Researcher: The target is the heme-degrading monooxygenase HmoA from Pseudonocardiaceae: MSTAECEPETTGRVKVLLWCRYPENGEPREIEQLFDRIGDLLRGTPGLLGSELLVSLSMPGCFAVLSEWASRAEFEVWEQGSEHRSLTAGMRPFQDPLRMPKFDVLLVSRESDGAWPDGREVVPP

The starting binder is a nanobody: DVQLQASGGGSVQAGGSLRLSCVASQNISDFGRVGWYRQVPGSQRERVALIVLDLTTYAGSVEGRFTISRDNAKNSIYLQMNNLKPEDSAVYYCRAENWNYYWGQGTQVTVSS

Predicted complex (target, then binder):
Amino acid sequence: MSTAECEPETTGRVKVLLWCRYPENGEPREIEQLFDRIGDLLRGTPGLLGSELLVSLSMPGCFAVLSEWASRAEFEVWEQGSEHRSLTAGMRPFQDPLRMPKFDVLLVSRESDGAWPDGREVVPP
Amino acid sequence: DVQLQASGGGSVQAGGSLRLSCVASQNISDFGRVGWYRQVPGSQRERVALIVLDLTTYAGSVEGRFTISRDNAKNSIYLQMNNLKPEDSAVYYCRAENWNYYWGQGTQVTVSS
């Protein structure tokens, strides 16, 4: 029986997914402006690789904020900081009140690109 | 379960100023979207000014004359109204939003020519 312990849980990139809905009396540009402002406020945050505002094409009125972090630990340092509380308060009116959990932290376990590998060569008959 | 109390309304001549206040029963920093609306009899409430995070927006008819602000230490939202016009006469309501939304009771503003 193997006794090896070789699974470091917190060493990969993570994605943080927040599902949202357009507020009843809000304007469409309101969420875009909020997303851009939060992006400006987060510039330079250790471990933050980027974020995206995603509009659902299958569920009208729904959108998501997807951020990517170099590690779970760096996301958790930011999450426990004081500036996180004010930024999440800004997002609360746009969060779907019926979703649980309100956001999800997902480890990137594998990834694949769609490109052909370099060096592939067709040999003539 | 959140109470909002609006005050500061009154009568003023055109060109005058008023400052509206709205005090929340809970920590106002928990509300990411706060604002002021107004209503004349027979019409729907119309948006006057909003704060979302640190972004402010105004109805075109009040831009440059009204300033919305919030003071989290006092659990308060304010509307400074300068250069008032008779068409600004209305009942003014504050509104605060987190996952839910809450309205204050109105405060009457009357601007005479």
């Amino acid at each position: 029986m193997s006794t090896a312990e070789c699974e470091p849980e917190t060493t990969g990139r993570v994605k943080v997914l927040l599902w949202c809905r357009y507020p009843e009396n809000g304007e469409p540009r309101e969420i875009e402006q909020l997303f851009d402002r939060i992006g400006d406020l987060l510039r330079g945050t250790p471990g933050l690789l980027g974020s995206e505002l995603l509009v659902s094409l299958s569920m009208p009125g729904c959108f998501a904020v997807l951020s990517e972090w170099a590690s779970r630990a760096e996301f958790e340092v930011w999450e426990q900081g004081s500036e996180h509380r004010s930024l999440t308060a800004g997002m609360r009116p746009f969060q779907d009140p019926l979703r649980m959990p309100k956001f999800d932290v997902l480890l990137v376990s594998r990834e694949s690109d769609g490109a052909w590998p370099d060096g592939r060569e067709v040999v003539p008959p | 379960d959140v109470q909002l109390q609006a005050s500061g309304g009154g009568s003023v001549q055109a060109g005058g100023s008023l400052r509206l206040s709205c005090v929340a029963s809970q920590n106002i920093s928990d509300f990411g979207r706060v604002g002021w609306y107004r209503q004349v009899p027979g019409s729907q409430r119309e948006r006057v000014a909003l704060i979302v995070l640190d972004l402010t927006t105004y109805a075109g008819s009040v831009e440059g004359r009204f300033t919305i602000s919030r003071d989290n230490a006092k659990n308060s939202i304010y509307l400074q109204m300068n250069n008032l016009k008779p068409e600004d006469s209305a009942v003014y309501y504050c509104r605060a939003e987190n996952w839910n939304y809450y309205w204050g009771q109105g405060t009457q503003v009357t601007v005479s020519s």

How does it sit?

Modeller: The structures and binding effects here are all predictions, not experimental findings. Numbering runs sequentially along each chain, not by an antibody scheme.

The binder's CDR2 lies against the target's helices, with V52, L53 and L55 covering a patch around target Q33, L34 and L87. Binder E97 and W99, in CDR3, rest on target P93 and R92. Salt bridges join binder D30, R33, R47 and D54 to target R92, E30, E27 and R37, respectively.

Researcher: Does G32L with N98L make it a weaker binder?

Modeller: Yes, it is predicted to be weaker. Binder G32 and N98 only graze the target around P93, and the variant has no reliable pose. The leucines may not fit there, but their effects can't be separated.

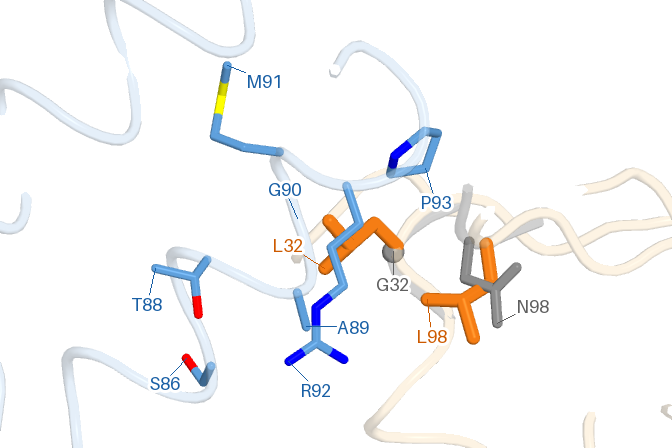
G32L and N98L near target A89, R92 and P93, with old side chains gray, new ones orange and target residues blue. Here and below, any dashes link polar atoms that lie close in one sampled model; the text follows the consensus of the predictions, so the two can differ.

Researcher: Does the L55I variant still hold onto the target as well as before?

Modeller: No, it is predicted to hold less well. Binder L55 lies against target Q33 and R37, while isoleucine leaves the binder's placement uncertain. Branching closer to the backbone may suit this spot poorly.

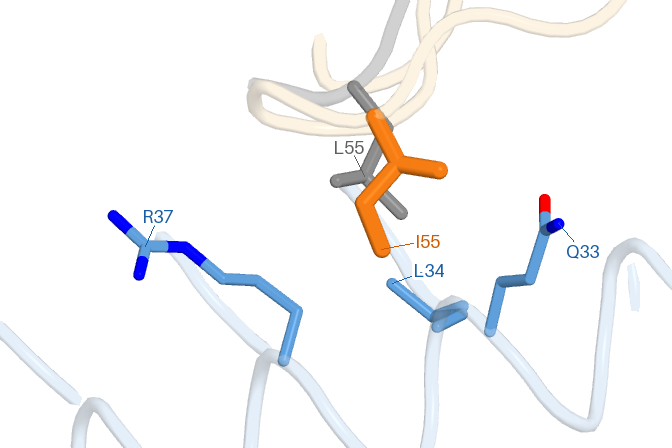
L55I beside target Q33, L34 and R37.

Researcher: Would L53W with T57F strengthen the grip?

Modeller: Yes, predicted binding is far stronger, and this becomes the baseline. Binder L53 touches target L34 and L87; tryptophan also reaches target R37, I38, L41 and G90 and hydrogen bonds to S86. Its broad ring seems to fill a largely hydrophobic groove between helices. Binder T57 only brushes target Q33, whereas phenylalanine lies along target R29, E30 and Q33. Both substitutions may contribute.

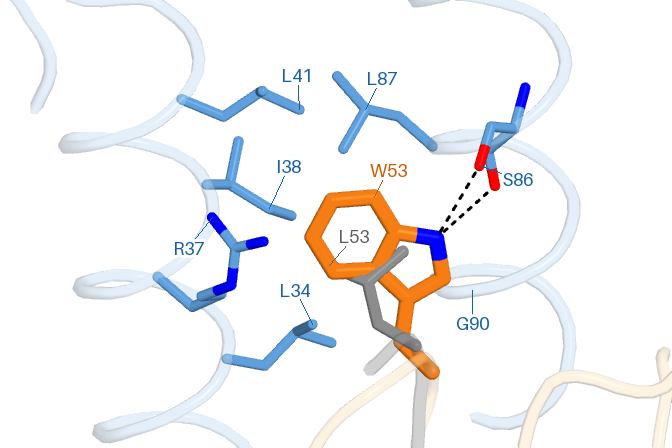
L53W among target L34, R37, I38, L41, S86 and L87.

Researcher: How would V52Q with W53S change engagement?

Modeller: It greatly weakens modelled engagement, and no dependable pose emerges. Binder V52 touches target F94, and W53 fills the groove. Making both polar, with a much smaller residue at 53, probably sacrifices that hydrophobic packing.

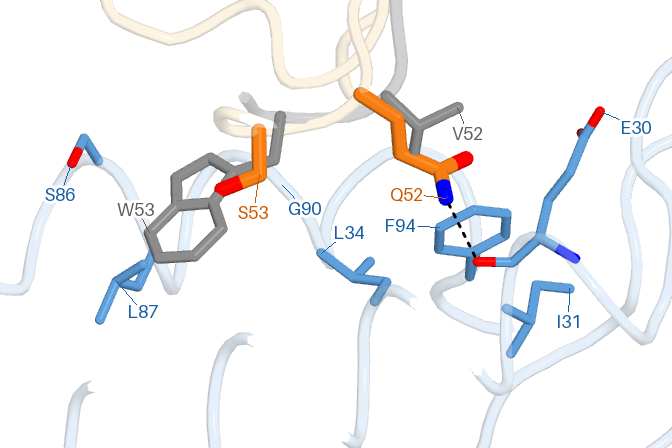
V52Q and W53S near target L34, L87 and F94.

Researcher: How does W53R with W99E fare against the baseline?

Modeller: Far worse in the predictions, with no settled placement. Arginine would bring charge into the groove, while glutamate removes the binder ring resting on target R92 and P97. Either could be costly.

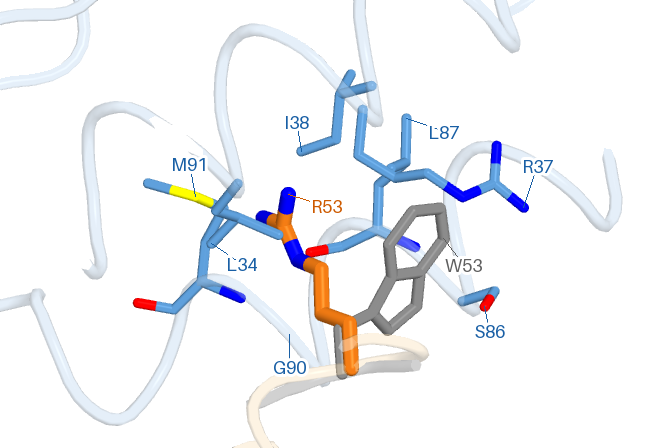
W53R near target L34, R37, I38 and L87.

Researcher: Does G32F with W99K weaken binding?

Modeller: Yes, predicted binding is much weaker, and the pose is unresolved. Phenylalanine may crowd target A89, G90 and P93, which binder G32 just skims. Lysine would replace the binder's aromatic contact at target R92 with a like charge.

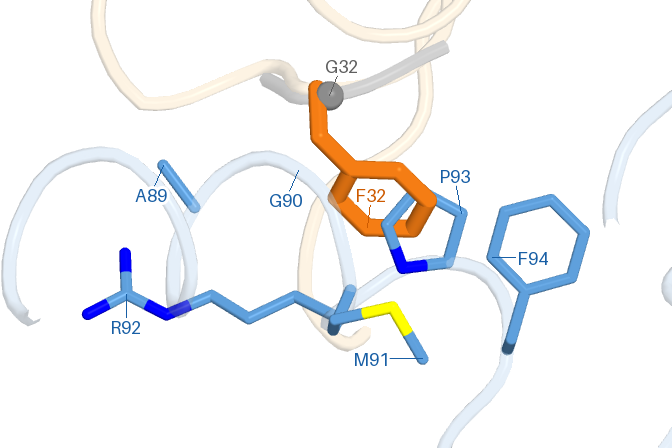
G32F beside target A89, G90 and P93.

Researcher: With L55I and R95I, does the binder hold on as well?

Modeller: No, it is expected to hold far less well. Binder I55 keeps leucine's contacts with target Q33, L34 and R37, and position 95 in CDR3 loses only a faint touch on target E24. The contacts don't explain so large a drop, though L55I is also unfavorable alone.

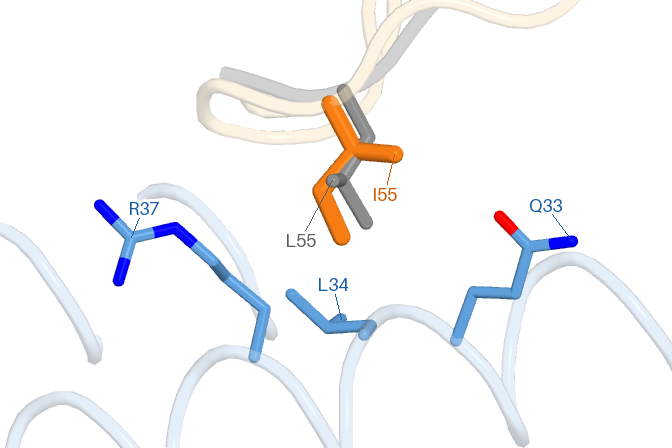
L55I against target Q33, L34 and R37.

Researcher: Would G32S with R95K tighten the grip?

Modeller: No, the predicted grip weakens. The serine gains hydrogen bonds to target S86 and packing against A89, but binder W53 loses a hydrogen bond to that same S86. Binder V52 trades target F94 for L34 and G90, and binder K95 makes no lasting contact. New hydrogen bonds need not bring a net gain.

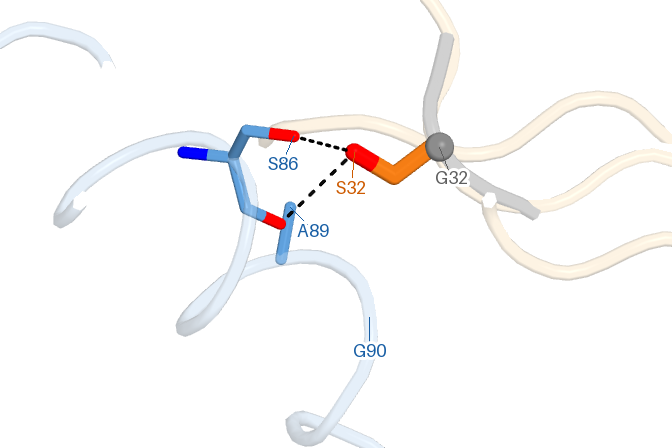
G32S beside target S86, A89 and G90.

Researcher: How would D54E alter engagement?

Modeller: It sharply weakens predicted engagement. Both acids form a salt bridge from CDR2 to target R37, so the contacts offer no explanation. Perhaps the shorter aspartate supports the loop's shape better.

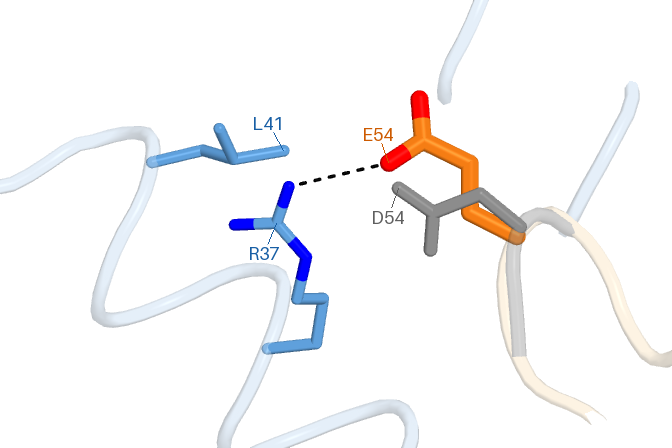
D54E near target R37 and L41.

Researcher: How does D30S with R33M compare with the baseline?

Modeller: It is predicted to fare better, and both CDR1 substitutions carry forward. Methionine keeps target P93 but gives up arginine's contact with P23 and salt bridge to E30. Binder position 30 stays peripheral, now grazing target S86. The pose shifts, and framework R47 of the binder gains packing on target P23 and hydrogen bonds to N25 while losing its bridge to E27. That resettling may account for the gain.

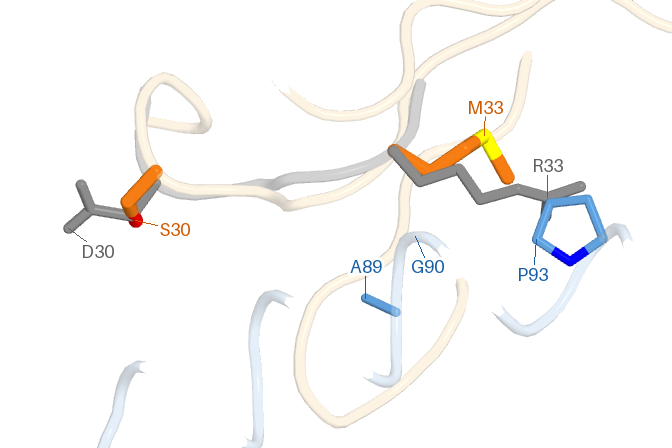
D30S and R33M with target A89, G90 and P93.

Researcher: Does L50I with D54L make this a weaker binder?

Modeller: Yes, far weaker by prediction, with no convincing pose. Binder L50 rests on target P93, and D54 pairs with target R37. Leucine cannot make that salt bridge, and isoleucine may fit the proline less well.

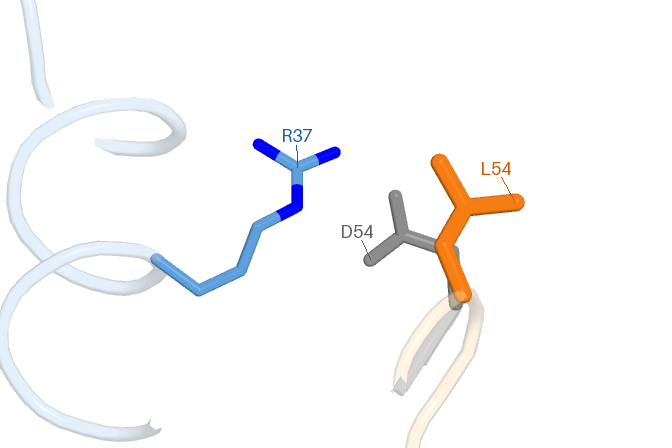
D54L beside target R37.

Researcher: Does the variant with G32S and A59G hold on as well as before?

Modeller: Yes, about as well in the predictions, so the baseline stays. Serine again hydrogen bonds to target S86 and meets A89, while glycine loses most of binder A59's contact with target N25. The effects may cancel, or both may be small.

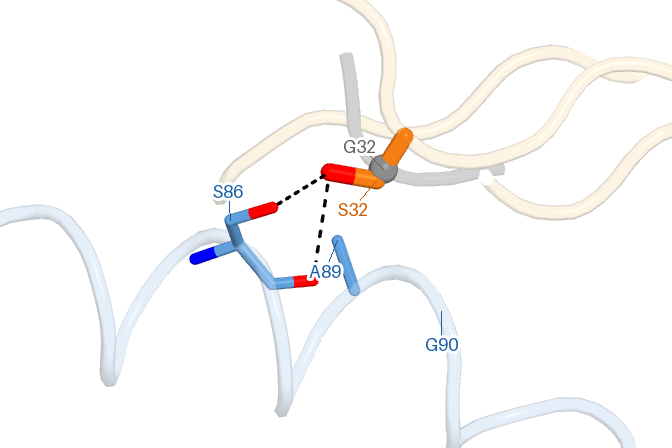
G32S with target S86, A89 and G90.

Researcher: Would S30D with A59K strengthen the grip?

Modeller: No, the modelled grip is much weaker. Neither new residue keeps a steady target contact, and binder R47 and G60 each lose a hydrogen bond to target N25. Lysine may be too long for alanine's place against that residue, though the restored aspartate could also matter.

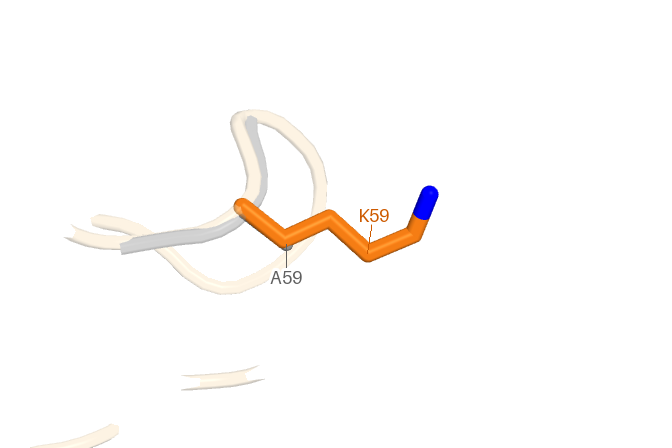
A59K, with no target residue close enough to be drawn.

Researcher: How would L50F with V52H change engagement?

Modeller: Predicted engagement falls steeply, and the binder finds no clear position. Its L50 and V52 sit against target P93 and G90, where there may be too little room for rings.

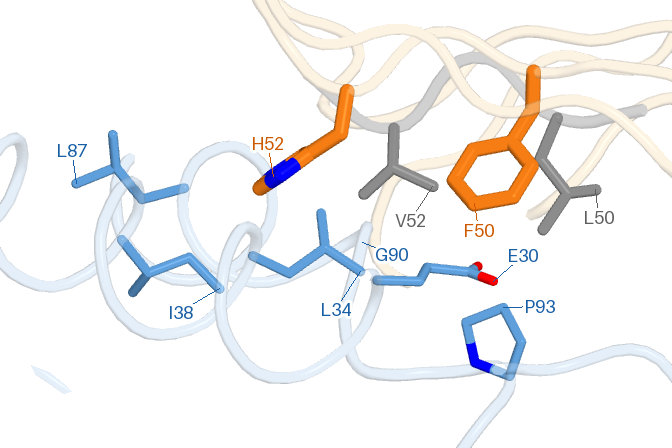
L50F and V52H near target L34, G90 and P93.

Researcher: Briefly, how does F57Y fare against the baseline?

Modeller: It is predicted to fare far worse, without a trustworthy pose. Binder F57 nestles against target E30, L34 and F94. Tyrosine adds only a hydroxyl, which may clash or be buried without a partner.

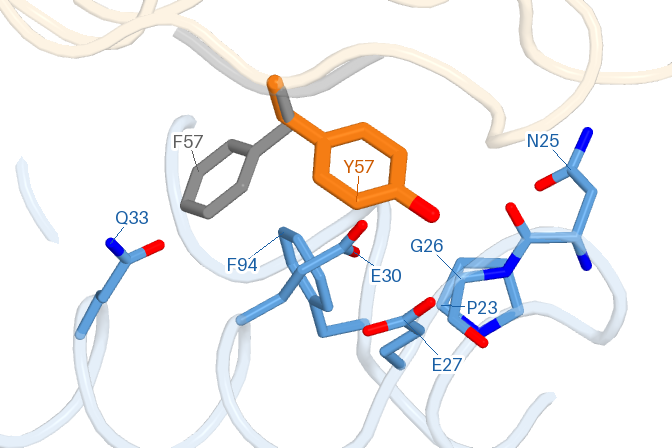
F57Y near target E30, Q33 and F94.

Researcher: Does A59I weaken binding?

Modeller: Yes, computed binding is weaker. Isoleucine still touches target N25, but binder R47 loses hydrogen bonds to that residue. As with lysine, extra bulk seems to disturb the neighboring bonds.

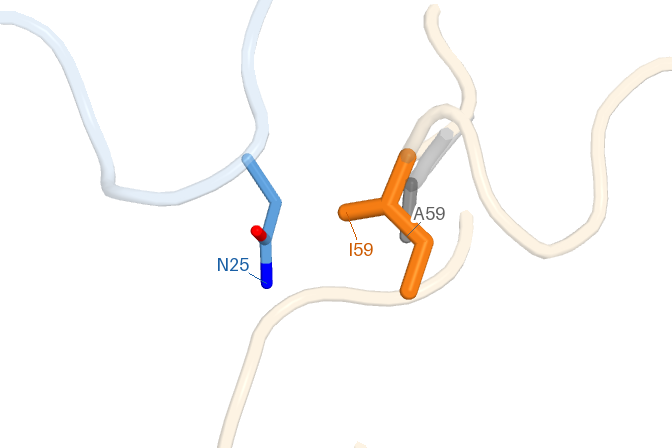
A59I beside target N25.

Researcher: Does the E97D variant still hold on as well?

Modeller: Yes, it is predicted to hold even better, and it becomes the baseline. Aspartate keeps the salt bridge to target R92 and the contact with A89, but no longer packs against R92. Binder R95 also ends up near that like-charged arginine. The contacts don't readily explain the gain, though a shorter acid may lose less flexibility on pairing.

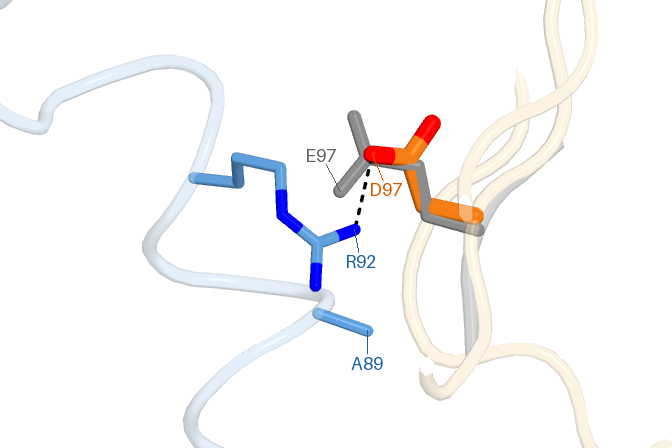
E97D beside target A89 and R92.

Researcher: Which design is best overall?

Modeller: The one carrying D30S, R33M, L53W, T57F and E97D. It has a confidently modelled interface and is predicted to bind far better than the start: DVQLQASGGGSVQAGGSLRLSCVASQNISSFGMVGWYRQVPGSQRERVALIVWDLTFYAGSVEGRFTISRDNAKNSIYLQMNNLKPEDSAVYYCRADNWNYYWGQGTQVTVSS

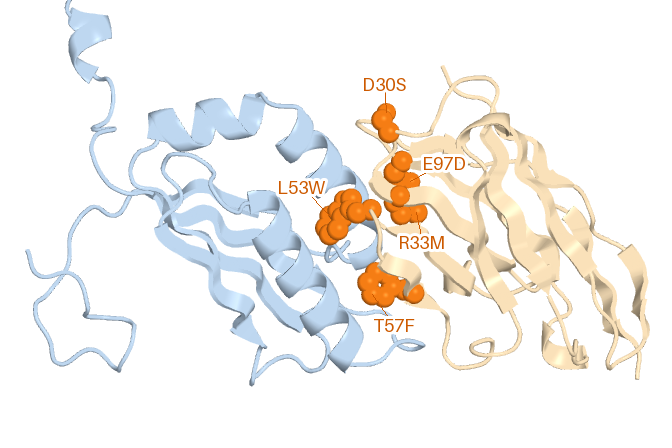
The final complex, with the target pale blue, the binder pale orange and side chains that differ from the start as orange spheres.

Researcher: What does this target want from a binder?

Modeller: The predictions favor an interface centered on the binder's CDR2. Tryptophan at 53 fills the groove lined by target L34, I38, L41 and L87, and phenylalanine at 57 meets target E30 and F94. Aspartate at 54 pairs with target R37, with leucine at 55 alongside. Binder M33, L50 and V52 supply nonaromatic, hydrophobic packing around target G90 and P93.

At the edges, they favor a small residue at binder 59, leaving binder R47 and G60 to hydrogen bond with target N25. In CDR3, they favor aspartate at 97 facing target R92, with binder W99 against target H84 and R85.

They argue against bulk at binder 59 and even the conservative substitutions D54E, L55I and F57Y. Large side chains at binder 32, rings at 50 and 52, polar or charged replacements for W53 or W99, and changes to R95 also look unfavorable, though that evidence comes only from paired substitutions.